Mutations in a nanobody against a bacterial ribonuclease P protein

The target was the protein component of bacterial ribonuclease P: MKLSKSSLWNHSLRGWAYFNPRKTRRKTIKLKSNVDFSFLKLETRIPKIGIVLTKKCGNAVVRNRIKRQVRASFLKNVNRLTAGARILRFHRNPEELLPEVLKSAWRQWDAK

The starting nanobody, numbered sequentially along its chain: QVQLQESGGGSVQAGGSLTLSCAASGYDDIIYAMGWFRQAPGKENEGVAAISAGDGSTTYADSVKGRFTISRDNAKDTVYLRMNSLKPEDTAIYYCASASIVIDGLPLFEYWGQGTQVTVSS

Here is the predicted structure of the unmutated complex.
Amino acid sequence: MKLSKSSLWNHSLRGWAYFNPRKTRRKTIKLKSNVDFSFLKLETRIPKIGIVLTKKCGNAVVRNRIKRQVRASFLKNVNRLTAGARILRFHRNPEELLPEVLKSAWRQWDAK
Amino acid sequence: QVQLQESGGGSVQAGGSLTLSCAASGYDDIIYAMGWFRQAPGKENEGVAAISAGDGSTTYADSVKGRFTISRDNAKDTVYLRMNSLKPEDTAIYYCASASIVIDGLPLFEYWGQGTQVTVSS
Repeated sequence: MKLSKSSLWNHSLRGWAYFNPRKTRRKTIKLKSNVDFSFLKLETRIPKIGIVLTKKCGNAVVRNRIKRQVRASFLKNVNRLTAGARILRFHRNPEELLPEVLKSAWRQWDAK
Repeated sequence: QVQLQESGGGSVQAGGSLTLSCAASGYDDIIYAMGWFRQAPGKENEGVAAISAGDGSTTYADSVKGRFTISRDNAKDTVYLRMNSLKPEDTAIYYCASASIVIDGLPLFEYWGQGTQVTVSS
């Protein structure tokens, strides 16, 4: 992962307010395989997905595979999702359950 | 859950130097970036410096470029902010923050320390 220089400083004051923990997350839903699906308060013009991995997910190779699979599945579904930012947090490697977890996340994207 | 503890703040004369430290603990999440933010009296918070946990790339606010250096000890999940040529305008509470999420290349600094005061006298 690479940080963009302009991204941080173009939004320094807005980024601070944007990143305030009390204003970051609206709610979290538990999915299978101990995956948290969180809804951010952030307003976006299009659907956006973030991924949080834990040390228990495995080594860097395994974690990168999870990220690639999540992003590929998201891209296949993005046209059917409403605008907004959501986060998937993996507490372990979901292994063969990952497709089922992702399908559940997209189905619940608009949960209130 | 990530806990962040800042240290190294204090008072110094203009032109002086300070080094801030931030230790991360109690975390399961993979940290992708750590950074420093500051809030001066009567002003809004601003980003100061950030460093990527991956490739070590750094980013600085224009107001501190050339004077401040962010660095990271990979073995200890500790970041440092070396502050040289300090000016009274650098007076602020400095906060350490960590990001376990990146969206569109922008790190979301979700976890924050309690802050450490830096005061620069004329």

All structures and binding effects described here came from computation rather than measurement.

The first mutant, A33Y/T59A, left predicted affinity about unchanged. The CDR1 tyrosine rested on target L3, which alanine had only grazed. In CDR2, A59 also met L3 but gave up the threonine's contacts with target K5, L8 and W9. The starting sequence remained the parent.

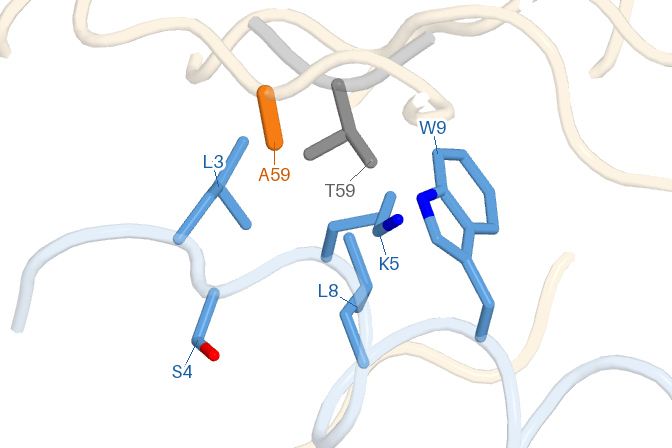
T59A near target L3, K5, L8 and W9, with the old side chain gray, the new one orange and target residues blue. Only one of the repeated predictions is pictured each time, with dashes for its possible hydrogen bonds; the description keeps to bonds found in a majority of the models.

D29E/L106T ranked better and became the parent sequence. In CDR1, E29 kept the aspartate's contact with target V52 and its salt bridge to R89, while T106 in CDR3 loosened the leucine's contact with target S7. The nanobody repositioned, and its E110 also paired with R89. Glutamate's longer reach may have helped, but neither mutation was tested alone.

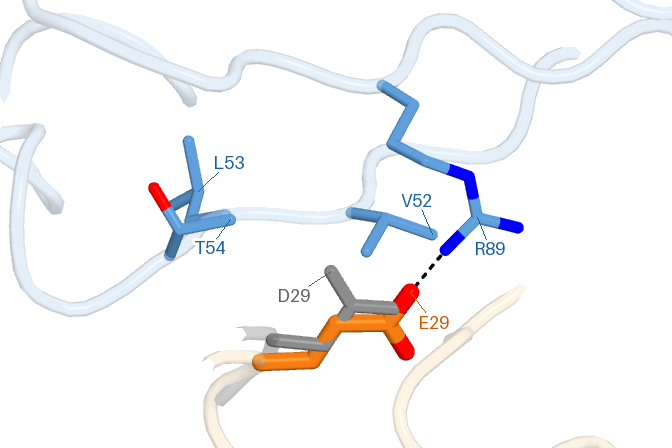
D29E beside target V52, L53, T54 and R89.

With E29D/I101N/T106L, predicted affinity fell sharply, and no reliable complex emerged. This was simply the starting sequence plus I101N, which casts suspicion on the asparagine. I101 in CDR3 had lain against target V52 and I87, a hydrophobic surface that offers an amide little to hydrogen-bond with.

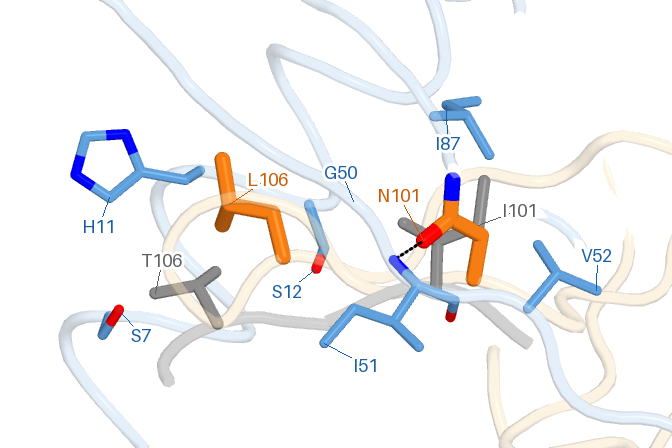
I101N and T106L with target S7, V52 and I87.

Y27P/D28V/F109H ranked far worse, and its placement was too uncertain to interpret. In the parent, Y27 had brushed target K55, D28 had made a backbone hydrogen bond with it, and F109 had no consistent partner. Proline and valine may have distorted CDR1, or histidine unsettled CDR3.

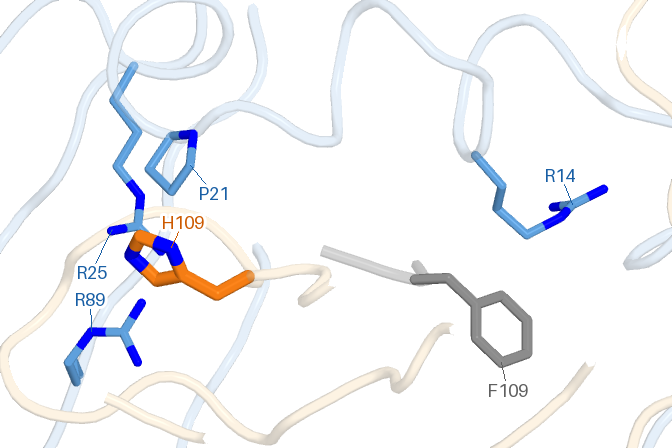
F109H, overlaid on the parent's pose, near target R14, P21, R25 and R89.

Predicted affinity fell with I30L/T59V. I30 in CDR1 had nestled among target L53, T54, K55 and R63. Leucine kept the backbone hydrogen bond to L53, but of the other contacts held only R63, suggesting that side-chain shape mattered here. V59 added contacts with target L3, S4 and K5 without rescuing the mutant.

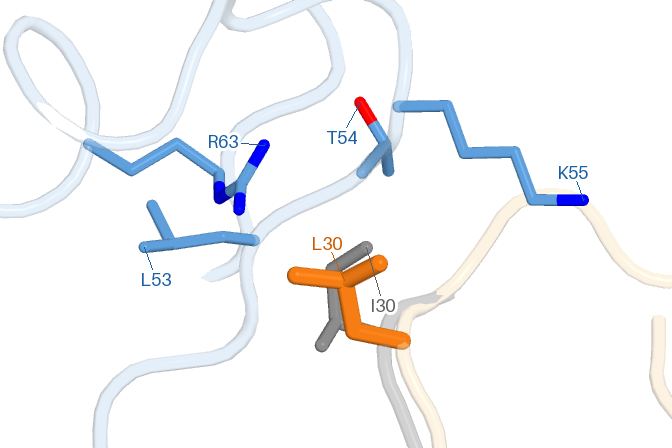
I30L among target L53, T54, K55 and R63.

The CDR3 mutant D104S/P107I ranked worse. Serine removed the salt bridge to target K48, and isoleucine only skimmed target L3, where proline had sat against both L3 and S7. The nanobody moved on the target. Either the lost charge or the loss of proline's rigidity could have been responsible.

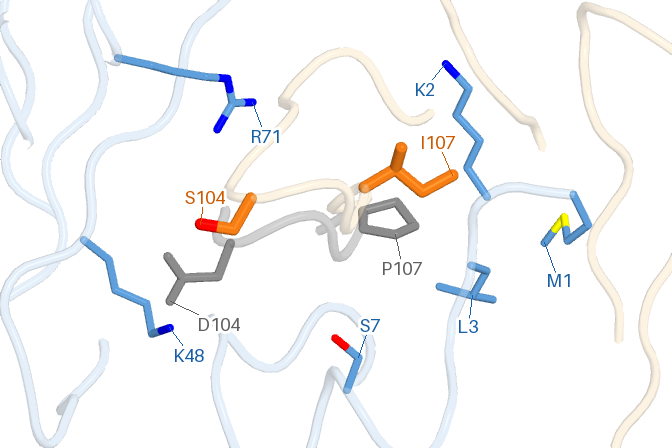
P107I and D104S with target L3, S7, K48 and R71.

E29D/S100V/E110Q lowered predicted affinity. D29 still paired with target R89, and V100 in CDR3 stayed as peripheral to target I51 and V52 as serine had been. The clearest difference was at the loop's end, where neutral Q110 lay against target P21 instead of forming a salt bridge with R89, a plausible but unisolated cause.

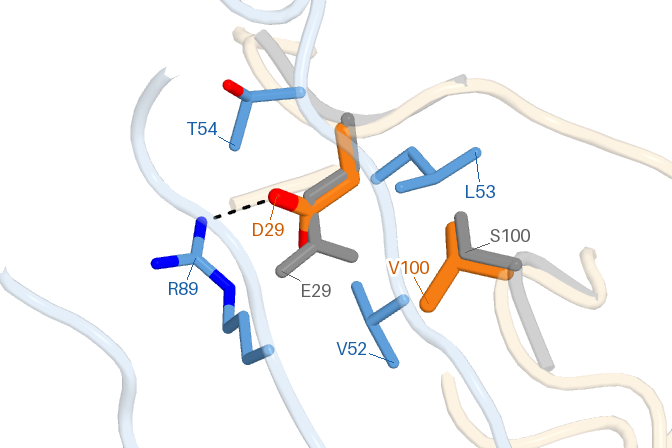
E29D and S100V near target V52, L53, T54 and R89.

D28Q/T59V ranked about level with the parent sequence, which was kept. Q28 preserved the hydrogen bond to target K55, a main-chain interaction that needs no particular side chain. V59 added target K5 to its contact with L8. Its apparent harmlessness here pointed to I30L as the liability in I30L/T59V.

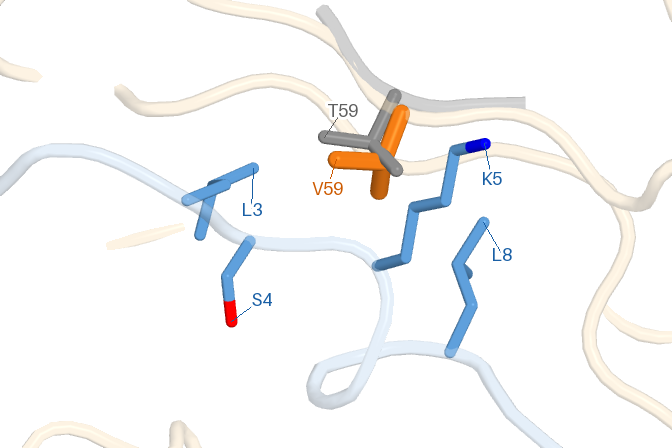
T59V beside target L3, S4, K5 and L8.

For E29D/I30L, the fall in predicted affinity was large, and no dependable structure was obtained. The parent's E29 had engaged target V52 and R89, and I30 the L53–K55 segment and R63. Shortening one side chain while reshaping its neighbor may have undermined the hold of CDR1.

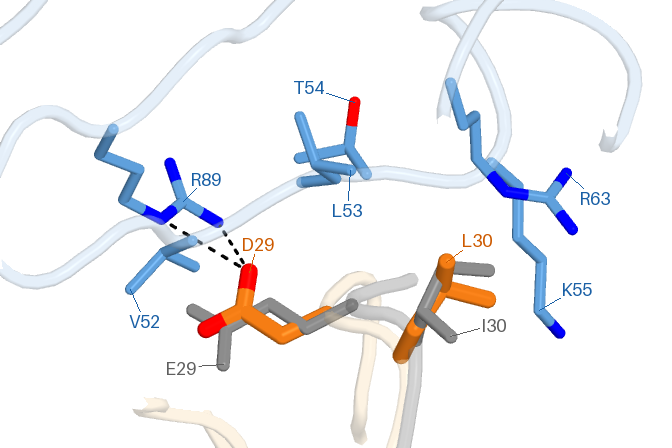
I30L and E29D with target V52 through K55, R63 and R89.

E29L/I51W ranked worse. Leucine could not form the salt bridge to target R89 and only brushed the surrounding residues. In CDR2, W51 lost the isoleucine's faint contact with target L3. The nanobody shifted and its E110 also left R89, consistent with that arginine favoring acidic partners.

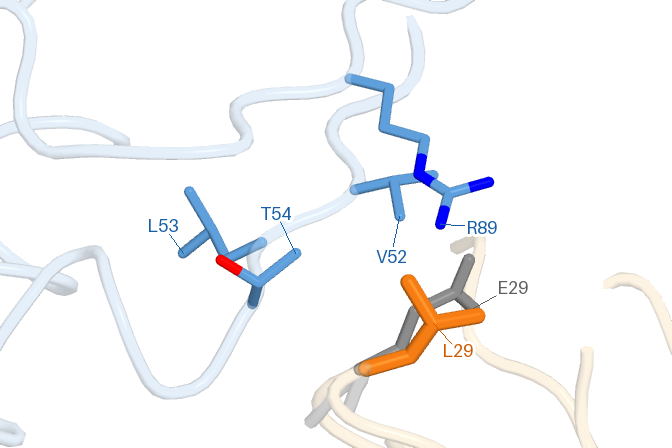
E29L near target V52, L53, T54 and R89.

Predicted affinity rose with A53T/S100A/I101A, which became the parent sequence. Position 53 in CDR2 had no lasting contact before or after, and A100 remained marginal. A101 touched target V52 and I87 more lightly than isoleucine had, while the nanobody's I103 settled onto I87 and E110 traded target R89 for a hydrogen bond to T24. The smaller side chain perhaps let CDR3 reseat, though the contacts do not clearly explain the gain.

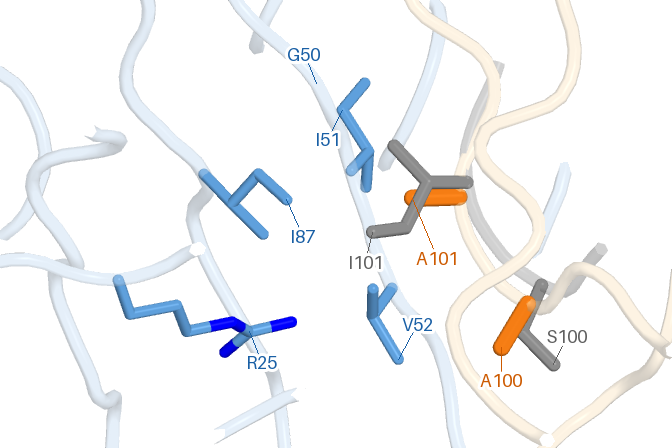
I101A and S100A near target I51, V52 and I87.

A50L/T59V made no appreciable difference to the ranking, so the parent stayed. In CDR2, L50 met target S12 and L13 instead of L8, and V59 kept target W9 while exchanging K5 and L8 for L13. The target's N-terminal segment seemed to accommodate different arrangements without favoring one.

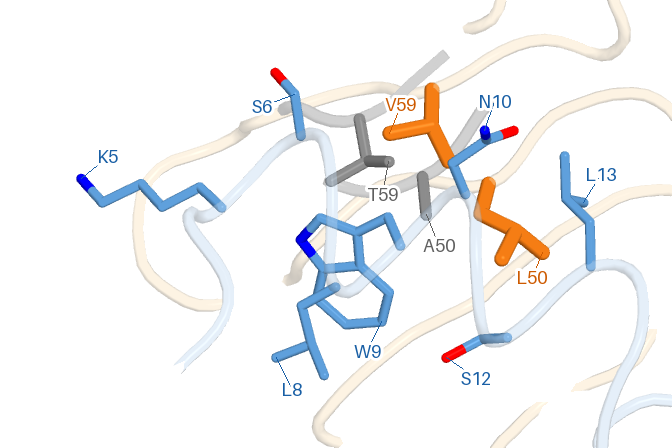
T59V and A50L with target K5, L8, W9, S12 and L13.

Y32F/S57K/Y111F ranked worse, with the nanobody displaced. F32 in CDR1 lost the tyrosine's glancing contacts with target I51, L53 and K67, and F111 in CDR3 left target P21. K57 in CDR2 lost the serine's light contact with target K2 and L3. Adding positive charge beside that lysine may have contributed.

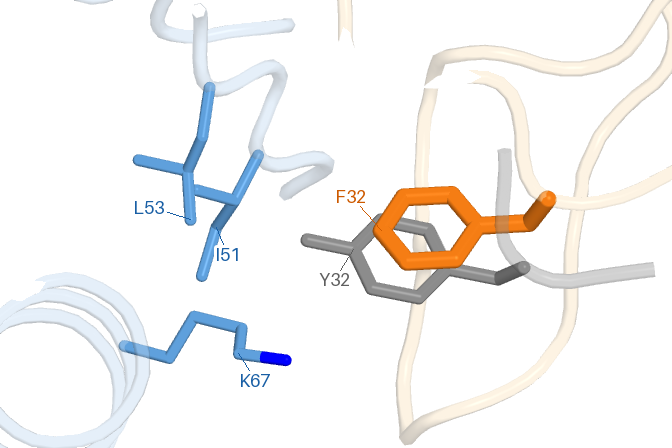
Y32F near target I51, L53 and K67.

S57T/P107S reduced predicted affinity. Neither new residue held a contact, whereas S57 had grazed target K2 and L3, and P107 had rested on target L3 and L8. The binding position changed, and the nanobody's I103 left target I87. As with P107I, removing proline may have loosened CDR3.

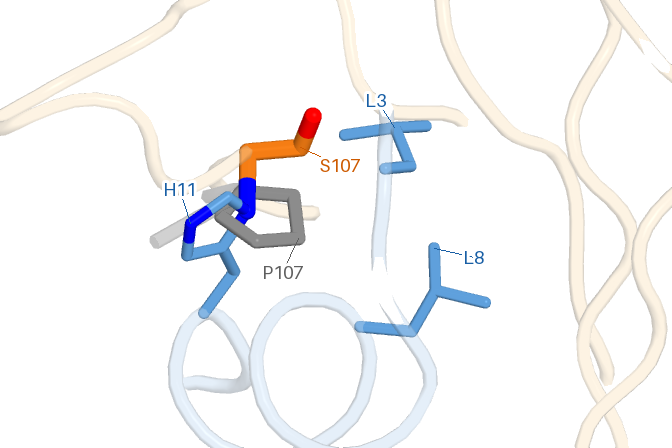
P107S near target L3, L8 and H11.

Y32E/A100S ranked better and was carried forward as the parent sequence. Where tyrosine had merely skirted target K67, E32 formed a salt bridge with it. The restored S100 sat against target V52, and the nanobody's Y27 and S52 gained contacts with target K55 and M1, respectively. The new charge pair was an attractive explanation, although serine may have shared the credit.

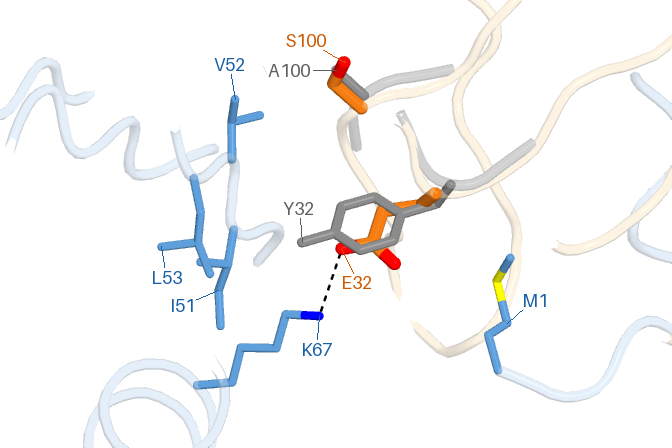
Y32E and A100S with target I51, V52, L53 and K67.

S57I/I103V/P107T brought predicted affinity down. Isoleucine lacked the hydroxyl of S57, which had hydrogen-bonded to the backbone of target M1 and L3. V103 retained target K48 and I87, but T107 swapped target L3 and S7 for L8. The nanobody moved, and its D28 lost a salt bridge to target R89 present in this parent.

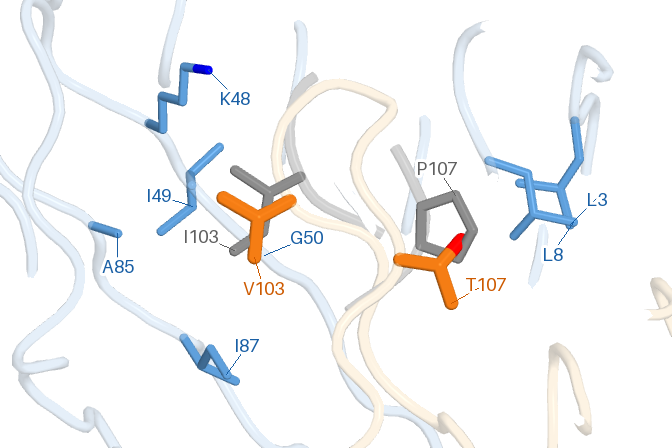
I103V and P107T with target L3, L8, K48 and I87.

I30R/D55N ranked far worse. R30 kept the backbone bond to target L53 but lost the close fit against L53, T54 and K55, and brought a positive charge next to R63, probably causing repulsion. In CDR2, N55 lost the aspartate's slight contact with target M1 and K2, and nearby hydrogen bonds to the target's N-terminus also disappeared.

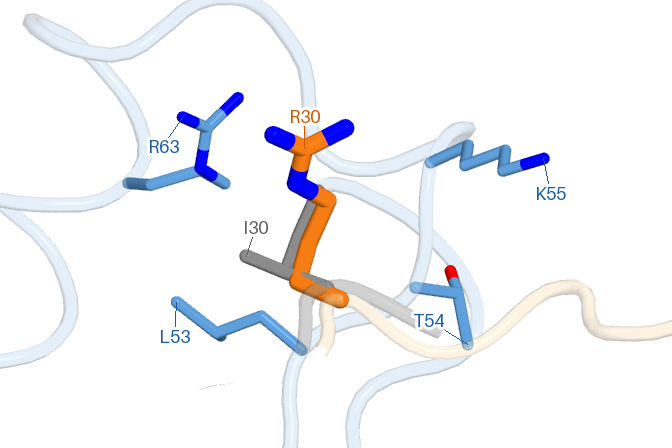
I30R among target L53, T54, K55 and R63.

Predicted affinity also fell with I30Q/D55E, though less steeply. Q30 kept the backbone bond and hydrogen-bonded to target R63, and E55 made closer contact with target M1. Still, the isoleucine's packing was gone, as was the salt bridge between nanobody D28 and target R89. A polar contact apparently could not replace that fit.

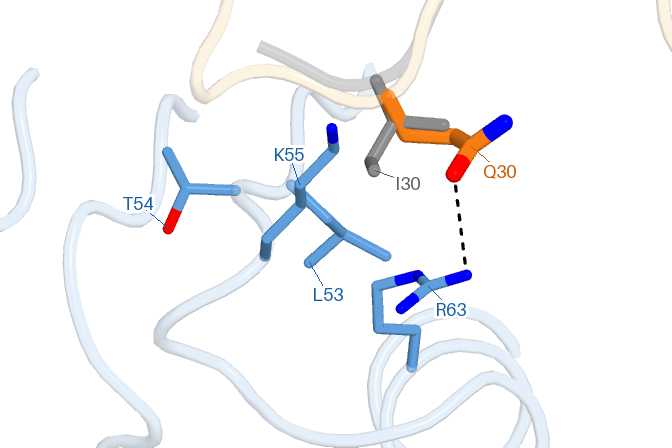
I30Q beside target L53, T54, K55 and R63.

D55S/S100W/L108I ranked worse. S55 lost its light contact with target M1 and K2, and I108 in CDR3 likewise left target L40 and I87. W100 lay against target V52, as serine had. The nanobody shifted and its D28 parted from target R89, perhaps because tryptophan needed more room.

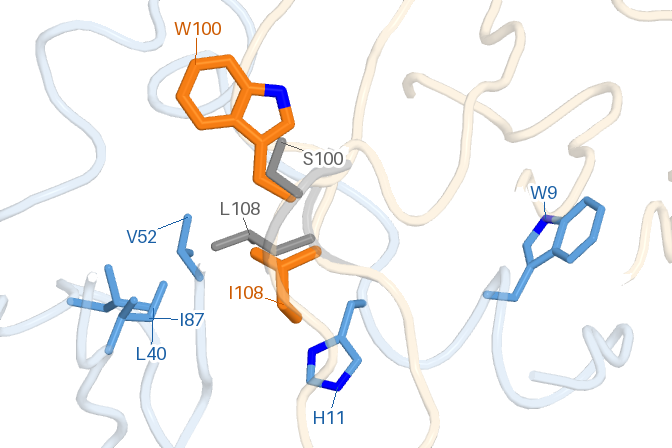
L108I and S100W with target L40, V52 and I87.

The best design was thus the Y32E/A100S mutant, which ranked far better than the start and had a confidently modelled interface. Its net mutations were D29E/Y32E/A53T/I101A/L106T.

Its sequence was: QVQLQESGGGSVQAGGSLTLSCAASGYDEIIEAMGWFRQAPGKENEGVAAISTGDGSTTYADSVKGRFTISRDNAKDTVYLRMNSLKPEDTAIYYCASASAVIDGTPLFEYWGQGTQVTVSS

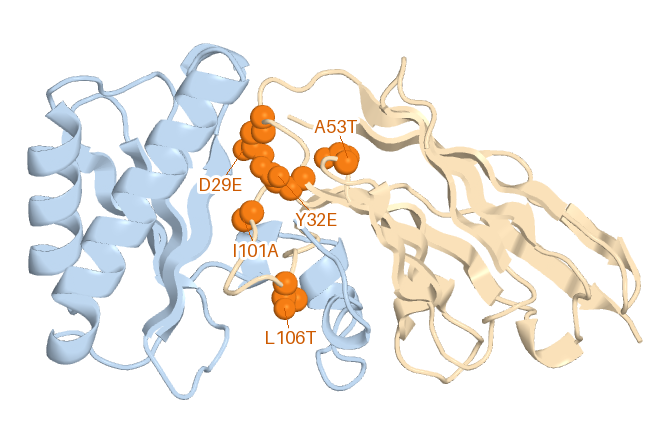
The whole final complex, with the target pale blue, the nanobody pale orange and side chains differing from the start as orange spheres.

The predictions favored acidic side chains facing this target's basic residues: nanobody D28 and E29 at R89, E32 at K67, D104 at K48 and E110 at R25, although D28 had seemed replaceable in an earlier parent. They favored isoleucine at position 30, fitted among target L53, T54, K55 and R63, with the CDR1 backbone bonded to L53 and K55. Near target V52 and I87, the preferred combination was a small residue at 100, alanine at 101 and hydrophobic I103. The target's N-terminus was held by hydrogen bonds from nanobody S52 and S57 and by P107 against L3 and S7, while position 59 was forgiving.

The changes to avoid, by these predictions, were replacing I30, especially with a positive charge, putting asparagine at 101 or bulk at 100, replacing S57 or P107, and neutralizing E29, D104 or E110. Because the mutations came in groups, these preferences remain inferences, best supported where several mutants agreed, as at positions 30 and 107.